Minibinder variants against a GIY-YIG domain-containing protein

A tryptophan, set in a helix among lysines and arginines, is the most distinctive residue of this site on a GIY-YIG domain-containing protein from Alphaproteobacteria. All structures and binding changes described here were computed, not measured in the lab.

Target sequence: MSRRFPFIAVYMMSSRPGGPLYTGVTADLNRRIYEHQSGLADGFTRKYNCKMLVWYEMHDLMGAAIQREKRIKKYPRRWKVNLIEAMNPEWRDLSETLWHN

Starting 64-residue minibinder: PIIKTVFNPAQLDAFREEQELVVESSELIFSKDGVDIYFNKAKNGKKYYYVSRGDGTLTVIVEN

The predicted pose of the binder on its target:
């Protein structure tokens, strides 16, 4: 069994391009995305079927990630969309590339 | 009250620095029809609100 490495990240989930946005923070992005996609996570992502990873930002320290998540969560939607489109203009499900790493 | 509308994260950061707004606590107090309002308390005792709506701006209201 290979060991899992910490993958500290702030992230956003959605159900579709331009769809509802969920902002979260995790110490293990791969595990957290699996939980969202399996319907085992936050009521918002279950209610709106937010199973696509549309944006993430890696961090070295969980404290910094938590502060970053708190700031982003309160951004107007357009600022969140700007973050997404700067790295993911097509709103692809980025979790598919995480599985190859 | 001091009222400022900002259009991006950089403007918000500049205003927070000007007003010495280092967040201590935050609470979403209203969310309906595309309007969100957060009530925030700064470590220096200031109380301030974030109001966002569907136009892509954020209005900061600082009580004193």
């Amino acid at each position: 069994m290979s060991r899992r490495f910490p993958f500290i990240a702030v992230y956003m989930m959605s159900s579709r391009p331009g769809g509802p946005l969920y902002t979260g923070v995790t110490a293990d992005l791969n595990r957290r995305i699996y939980e969202h996609q399996s319907g085992l996570a936050d009521g918002f992502t279950r209610k709106y079927n937010c199973k696509m990873l549309v944006w993430y930002e890696m961090h070295d320290l969980m404290g910094a990630a938590i502060q970053r998540e708190k700031r982003i969560k309160k951004y107007p939607r357009r600022w969140k969309v700007n973050l997404i489109e700067a790295m993911n203009p097509e709103w692809r499900d980025l979790s598919e590339t995480l599985w190859h790493n | 009250p001091i009222i400022k509308t900002v259009f991006n994260p950089a403007q918000l950061d500049a205003f927070r620095e000007e007003q010495e707004l280092v967040v201590e606590s935050s609470e979403l107090i209203f969310s309906k029809d595309g309007v969100d309002i957060y009530f925030n308390k700064a470590k220096n005792g200031k109380k301030y609100y974030y109001v966002s709506r569907g136009d892509g701006t954020l209005t900061v209201i600082v009580e004193n």

At the start, binder residues V6, P9, L12 and L58 lay against that tryptophan, W79, while Y38 and Y50 lay against target K74. Each round was compared with the template, meaning the best design up to that point.

In round 1, Y38W was predicted to be detrimental to binding. The tyrosine in the binder's third strand had rested against target K74. With the larger tryptophan there, the binder could not be placed reliably, so no new contacts explained the loss.

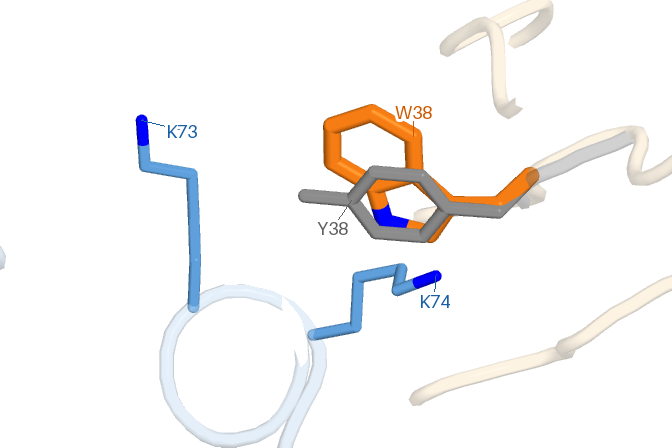
Y38W overlaid on the template's pose near target K73 and K74, with the old side chain gray, the new one orange and target residues blue. The close-ups each come from a single predicted structure, whose polar contacts are dashed; the text goes by what most predictions agree on, which may be fewer bonds.

Round 2 modified the binder through F7V, and its predicted affinity fell. This loop position had hydrogen-bonded to target W79 through its backbone. Valine has the same backbone groups, yet it gave no dependable pose, which suggested that the side chain mattered too.

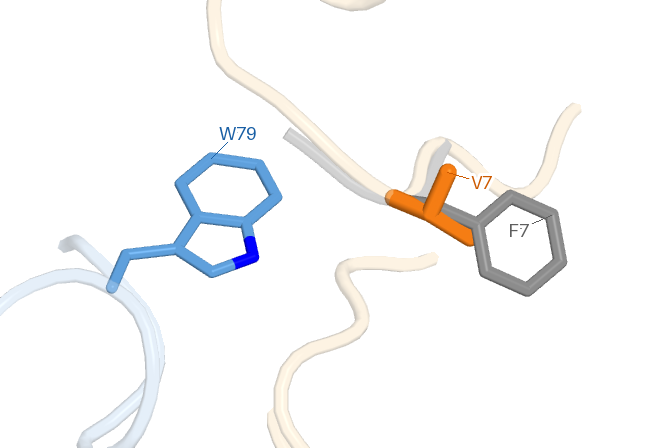
F7V overlaid on the template's pose, beside target W79.

With the template as the baseline, N8W lowered predicted affinity in round 3. The loop asparagine had only grazed target W79, and the variant had no trustworthy placement. A bulky ring may have suited this loop less well than a small polar group.

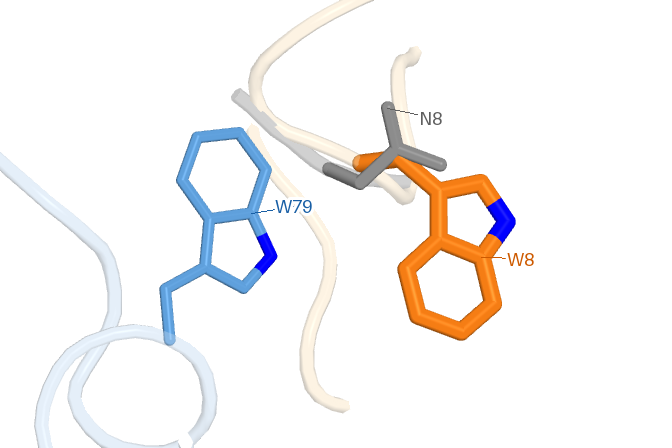
N8W overlaid on the template's pose, beside target W79.

Judged against the template, the F7V site's next variant, F7T, had a far firmer modelled hold in round 4. Threonine kept the backbone hydrogen bond to target W79, and binder N40 gained a hydrogen bond to target K74. Threonine is close to valine in size and branching, so its hydroxyl probably made the difference, perhaps by steadying the loop. F7T was carried forward.

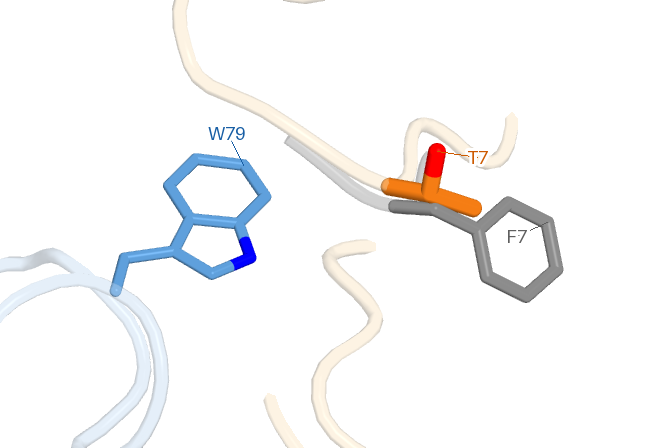
F7T beside target W79.

In round 5, P9M+G56Q greatly weakened the predicted interaction. P9, in the binder's first helix, had nestled against target Y75 and W79, and G56, in the fifth strand, had made a backbone hydrogen bond to W79. No reliable pose remained. Proline and glycine both have unusual backbone preferences, so either replacement could have been responsible.

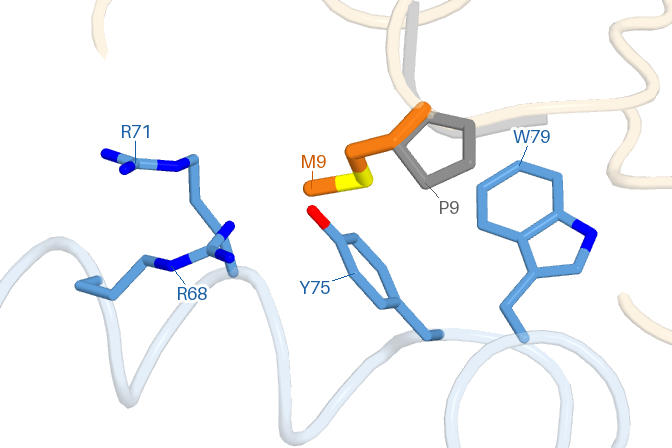
P9M overlaid on the template's pose, with target R68, R71, Y75 and W79.

Once Y38W+G54D was introduced in round 6, the predicted interaction strengthened. W38 reached target K73 as well as K74, although binder S26 lost its packing against K74. In the loop, G54 had skimmed target R78, and D54 lightly met both R77 and R78. A broad ring can cover lysine's carbon chain, and aspartate complements arginine's charge. Since Y38W alone had hurt before F7T was present, neither mutation could be given the credit. Both joined the template.

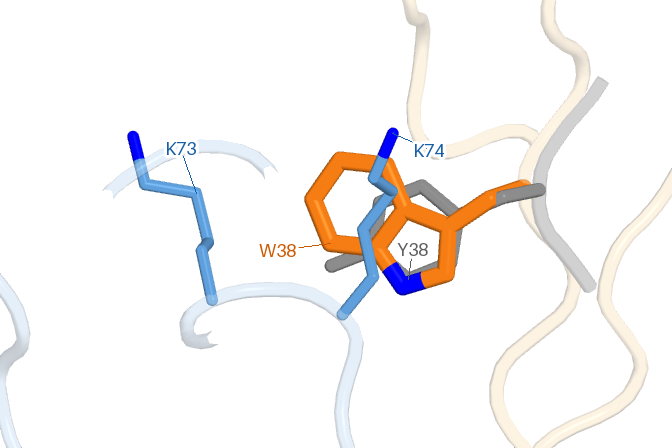
Y38W beside target K73 and K74.

As far as predicted binding went, P9V+R16L was detrimental in round 7. Valine kept proline's contacts with target Y75 and W79. Leucine removed a positive charge from beside target R71 but gave up most of the packing there. Binder D13 gained a salt bridge to R71, and binder S26 packed against target K74 again. These seemingly favorable changes left the decline largely unexplained.

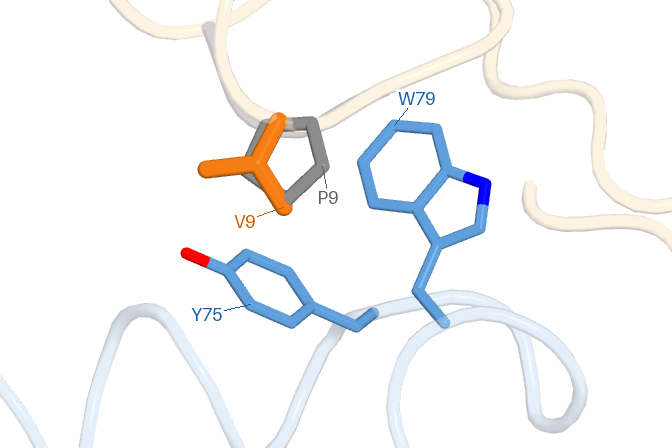
P9V beside target Y75 and W79.

Round 8 altered the binder through S52Y+D55E, and its computed affinity fell sharply. S52, in the fourth strand, had sat against target P76, and loop residue D55 had made a backbone hydrogen bond to target R78. The variant had no credible pose. Tyrosine may have been too large for the serine's place, but the two mutations were not separated.

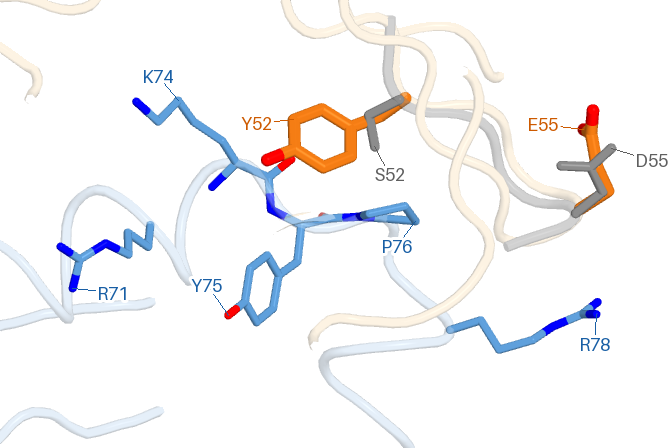
S52Y+D55E overlaid on the template's pose, with target R71, K74, Y75, P76 and R78.

Relative to the template, E24D kept predicted affinity near baseline in round 9. The second-strand glutamate had hardly reached target K70, whereas aspartate made a backbone hydrogen bond to it, and binder V23 gained one to target Q67. The extra bonds brought no clear advantage, and the template kept E24.

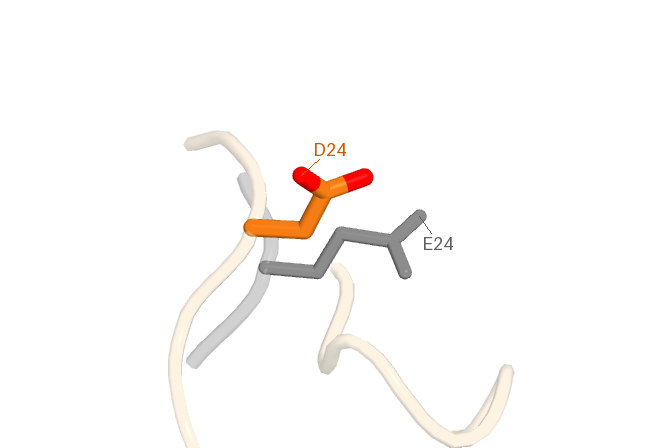
E24D in close-up on the binder.

In round 10, the D55Y variant's modelled hold was far looser than the template's. The aspartate had been linked to target R78 by a backbone hydrogen bond, and with tyrosine the binder found no convincing position. Either the lost negative charge or the added bulk could have contributed.

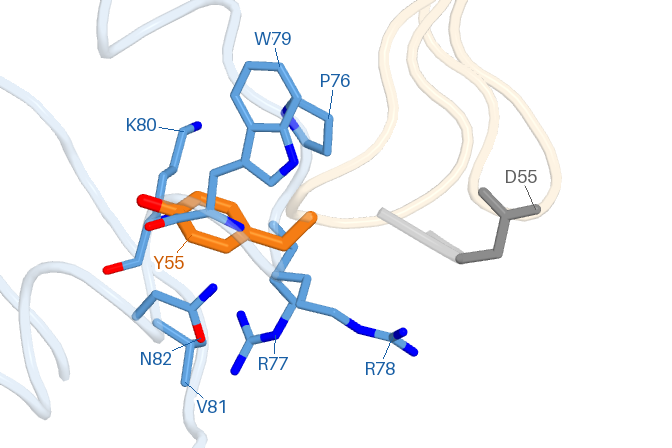
D55Y overlaid on the template's pose, with target residues P76 through N82.

The thing to know about Y50I, in round 11, was that it strengthened the predicted interaction. Like tyrosine, the fourth-strand isoleucine lay against target K74. Binder S52 gained hydrogen bonds to the backbone of target K74 and Y75, and binder V23 gained a backbone hydrogen bond to target Q67. The smaller side chain may have let the sheet settle closer. Y50I was carried forward.

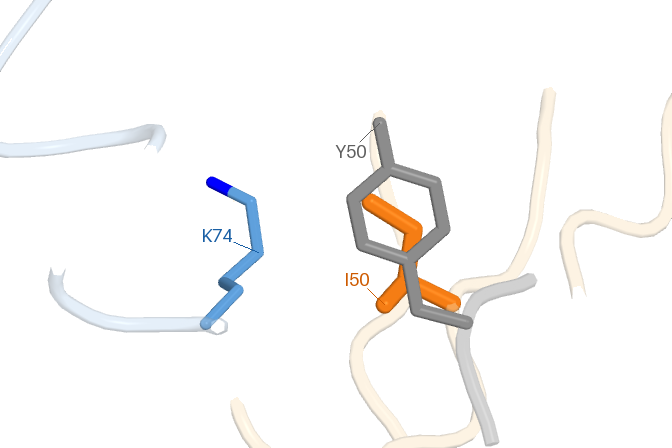
Y50I beside target K74.

Once G56I was introduced in round 12, the computed interaction weakened. Isoleucine kept the backbone hydrogen bond to target W79 and added packing against target R78, whose backbone also gained a bond to that of binder D55. However, binder S52 lost both new hydrogen bonds, and N40 stopped packing against target K74. The local gain apparently came at the sheet's expense.

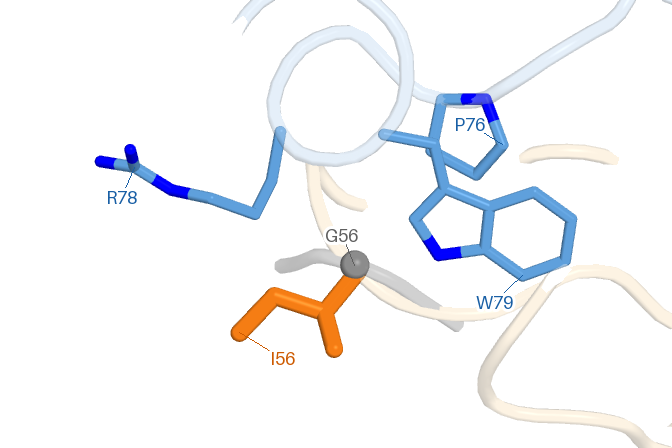
G56I beside target P76, R78 and W79.

For predicted binding, N8M was highly detrimental in round 13. The asparagine's contact with target W79 had been marginal, yet methionine left no reliable pose. As with tryptophan earlier, this pointed to a role for N8 in shaping the binder's loop.

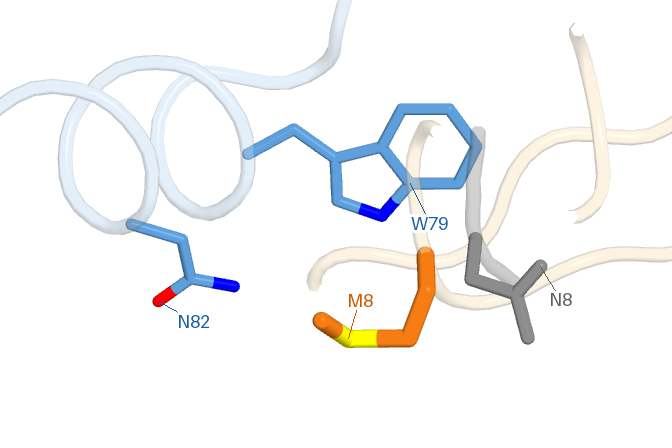
N8M beside target W79 and N82.

Round 14 changed the binder through L12I, and its expected affinity dropped steeply. The first-helix leucine had pressed against target W79, and its isomer gave no dependable placement. Isoleucine branches nearer the backbone, which may have fitted both the helix and the ring less well.

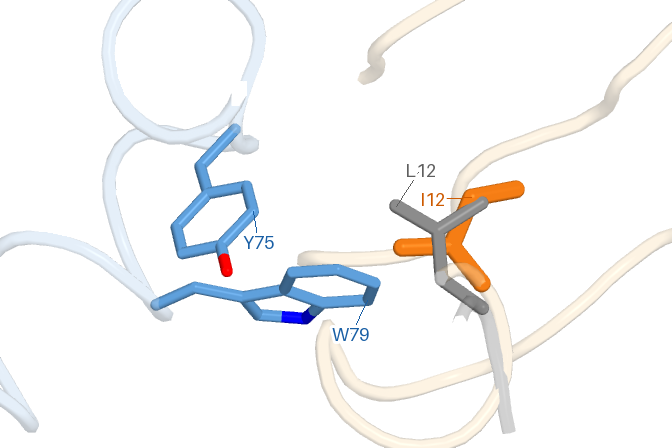
L12I overlaid on the template's pose, with target Y75 and W79.

With the template as the baseline, D55Q left predicted affinity about level in round 15 and was not kept. Glutamine only brushed target R78, losing the aspartate's backbone hydrogen bond, but binder D54 gained a backbone bond to R78 and packing against target R77. The charge at position 55 thus seemed dispensable, making the ring the likelier problem with D55Y.

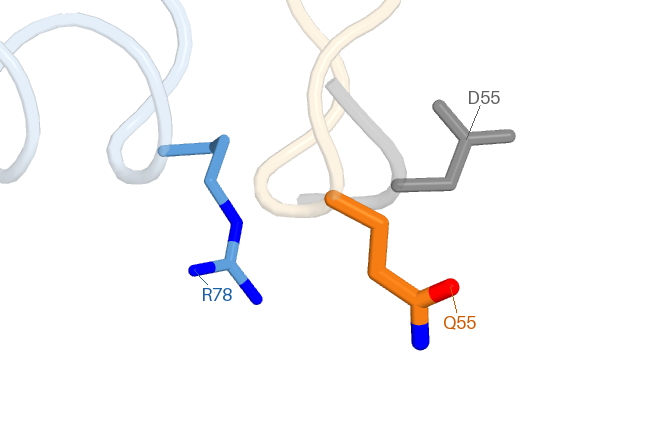
D55Q beside target R78.

Judged against the template, the V6I+N8M variant of round 16 had a much looser predicted hold. First-strand V6 had leaned on target W79, with N8 at its fringe, and the variant could not be positioned with confidence. N8M had done great harm alone, so the effect of V6I remained unknown.

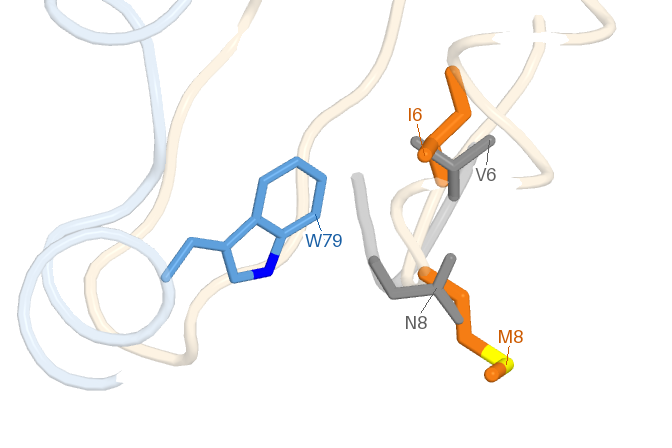
V6I+N8M overlaid on the template's pose, beside target W79.

In round 17, V23L+D54M greatly weakened the modelled interaction. Loop residue V23 had made a backbone hydrogen bond to target Q67 and rested on target K70, whereas leucine kept no consistent contact. Position 54 left target R77 and R78 for a faint contact with A86. The binder shifted, and its S26 hydrogen bond and N40 packing with target K74 were lost. Either mutation could have driven the move.

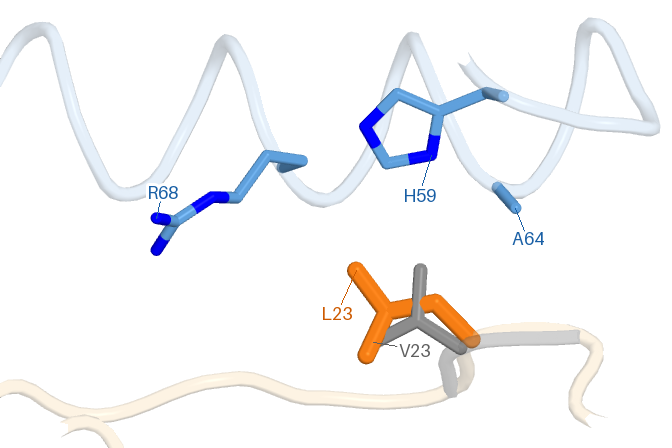
V23L with the old binder overlaid on the new pose, near target H59, A64 and R68.

Once N8W was introduced into the updated template in round 18, the predicted interaction weakened greatly. Asparagine's light touch on target W79 gave way to no lasting contact, the binder moved, and its S52 came away from target P76. A large side chain again seemed to disturb the loop.

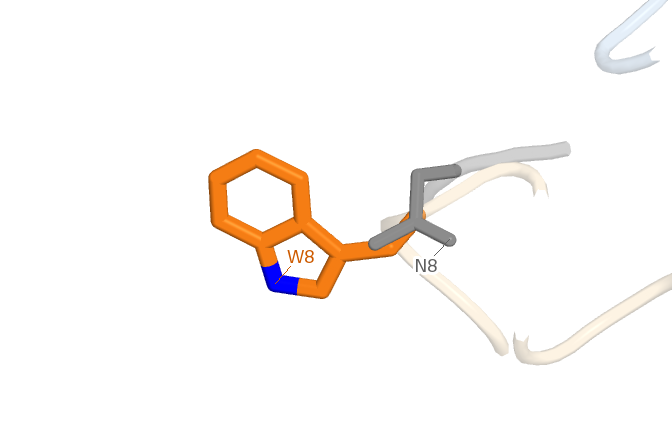
N8W with the old binder overlaid on the new pose.

The best design overall was the round 11 template, F7T+Y38W+Y50I+G54D. It had a confidently modelled interface and was predicted to bind far better than the start.

Final sequence: PIIKTVTNPAQLDAFREEQELVVESSELIFSKDGVDIWFNKAKNGKKYYIVSRDDGTLTVIVEN

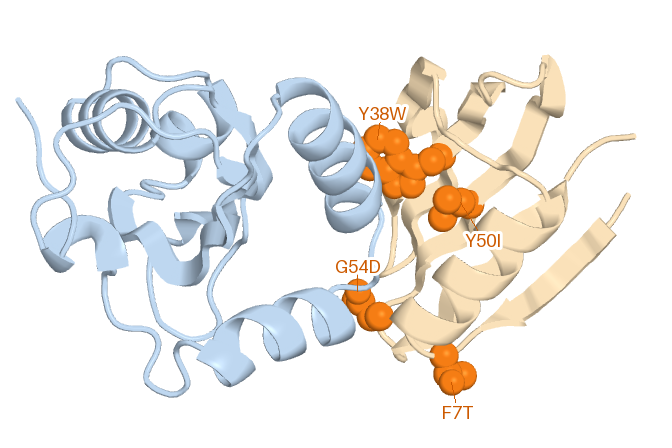
The whole final complex, with the target pale blue, the binder pale orange and side chains that differ from the start as orange spheres.

Overall, the predictions favored a binder that surrounded target Y75, P76 and W79 with the nonpolar V6, P9, L12 and L58, and that made backbone hydrogen bonds to W79 from positions 7 and 56. They preferred threonine at binder position 7, asparagine at 8 and glycine at 56. Around target K74, they favored a compact isoleucine at 50 alongside the small polar S26, N40 and S52. Tryptophan at 38, over target K73 and K74, and aspartate at 54, near target R77 and R78, were supported only as a pair. Binder V23 held the edge at target Q67 and K70, while position 24 tolerated aspartate and 55 tolerated glutamine.

The predictions argued against phenylalanine or valine at binder position 7, large nonpolar residues at 8, isoleucine at 12 or 56, and tyrosine at 55. Replacing binder P9, R16, V23 or S52 also went with weaker predicted binding, though each was tested only alongside another mutation.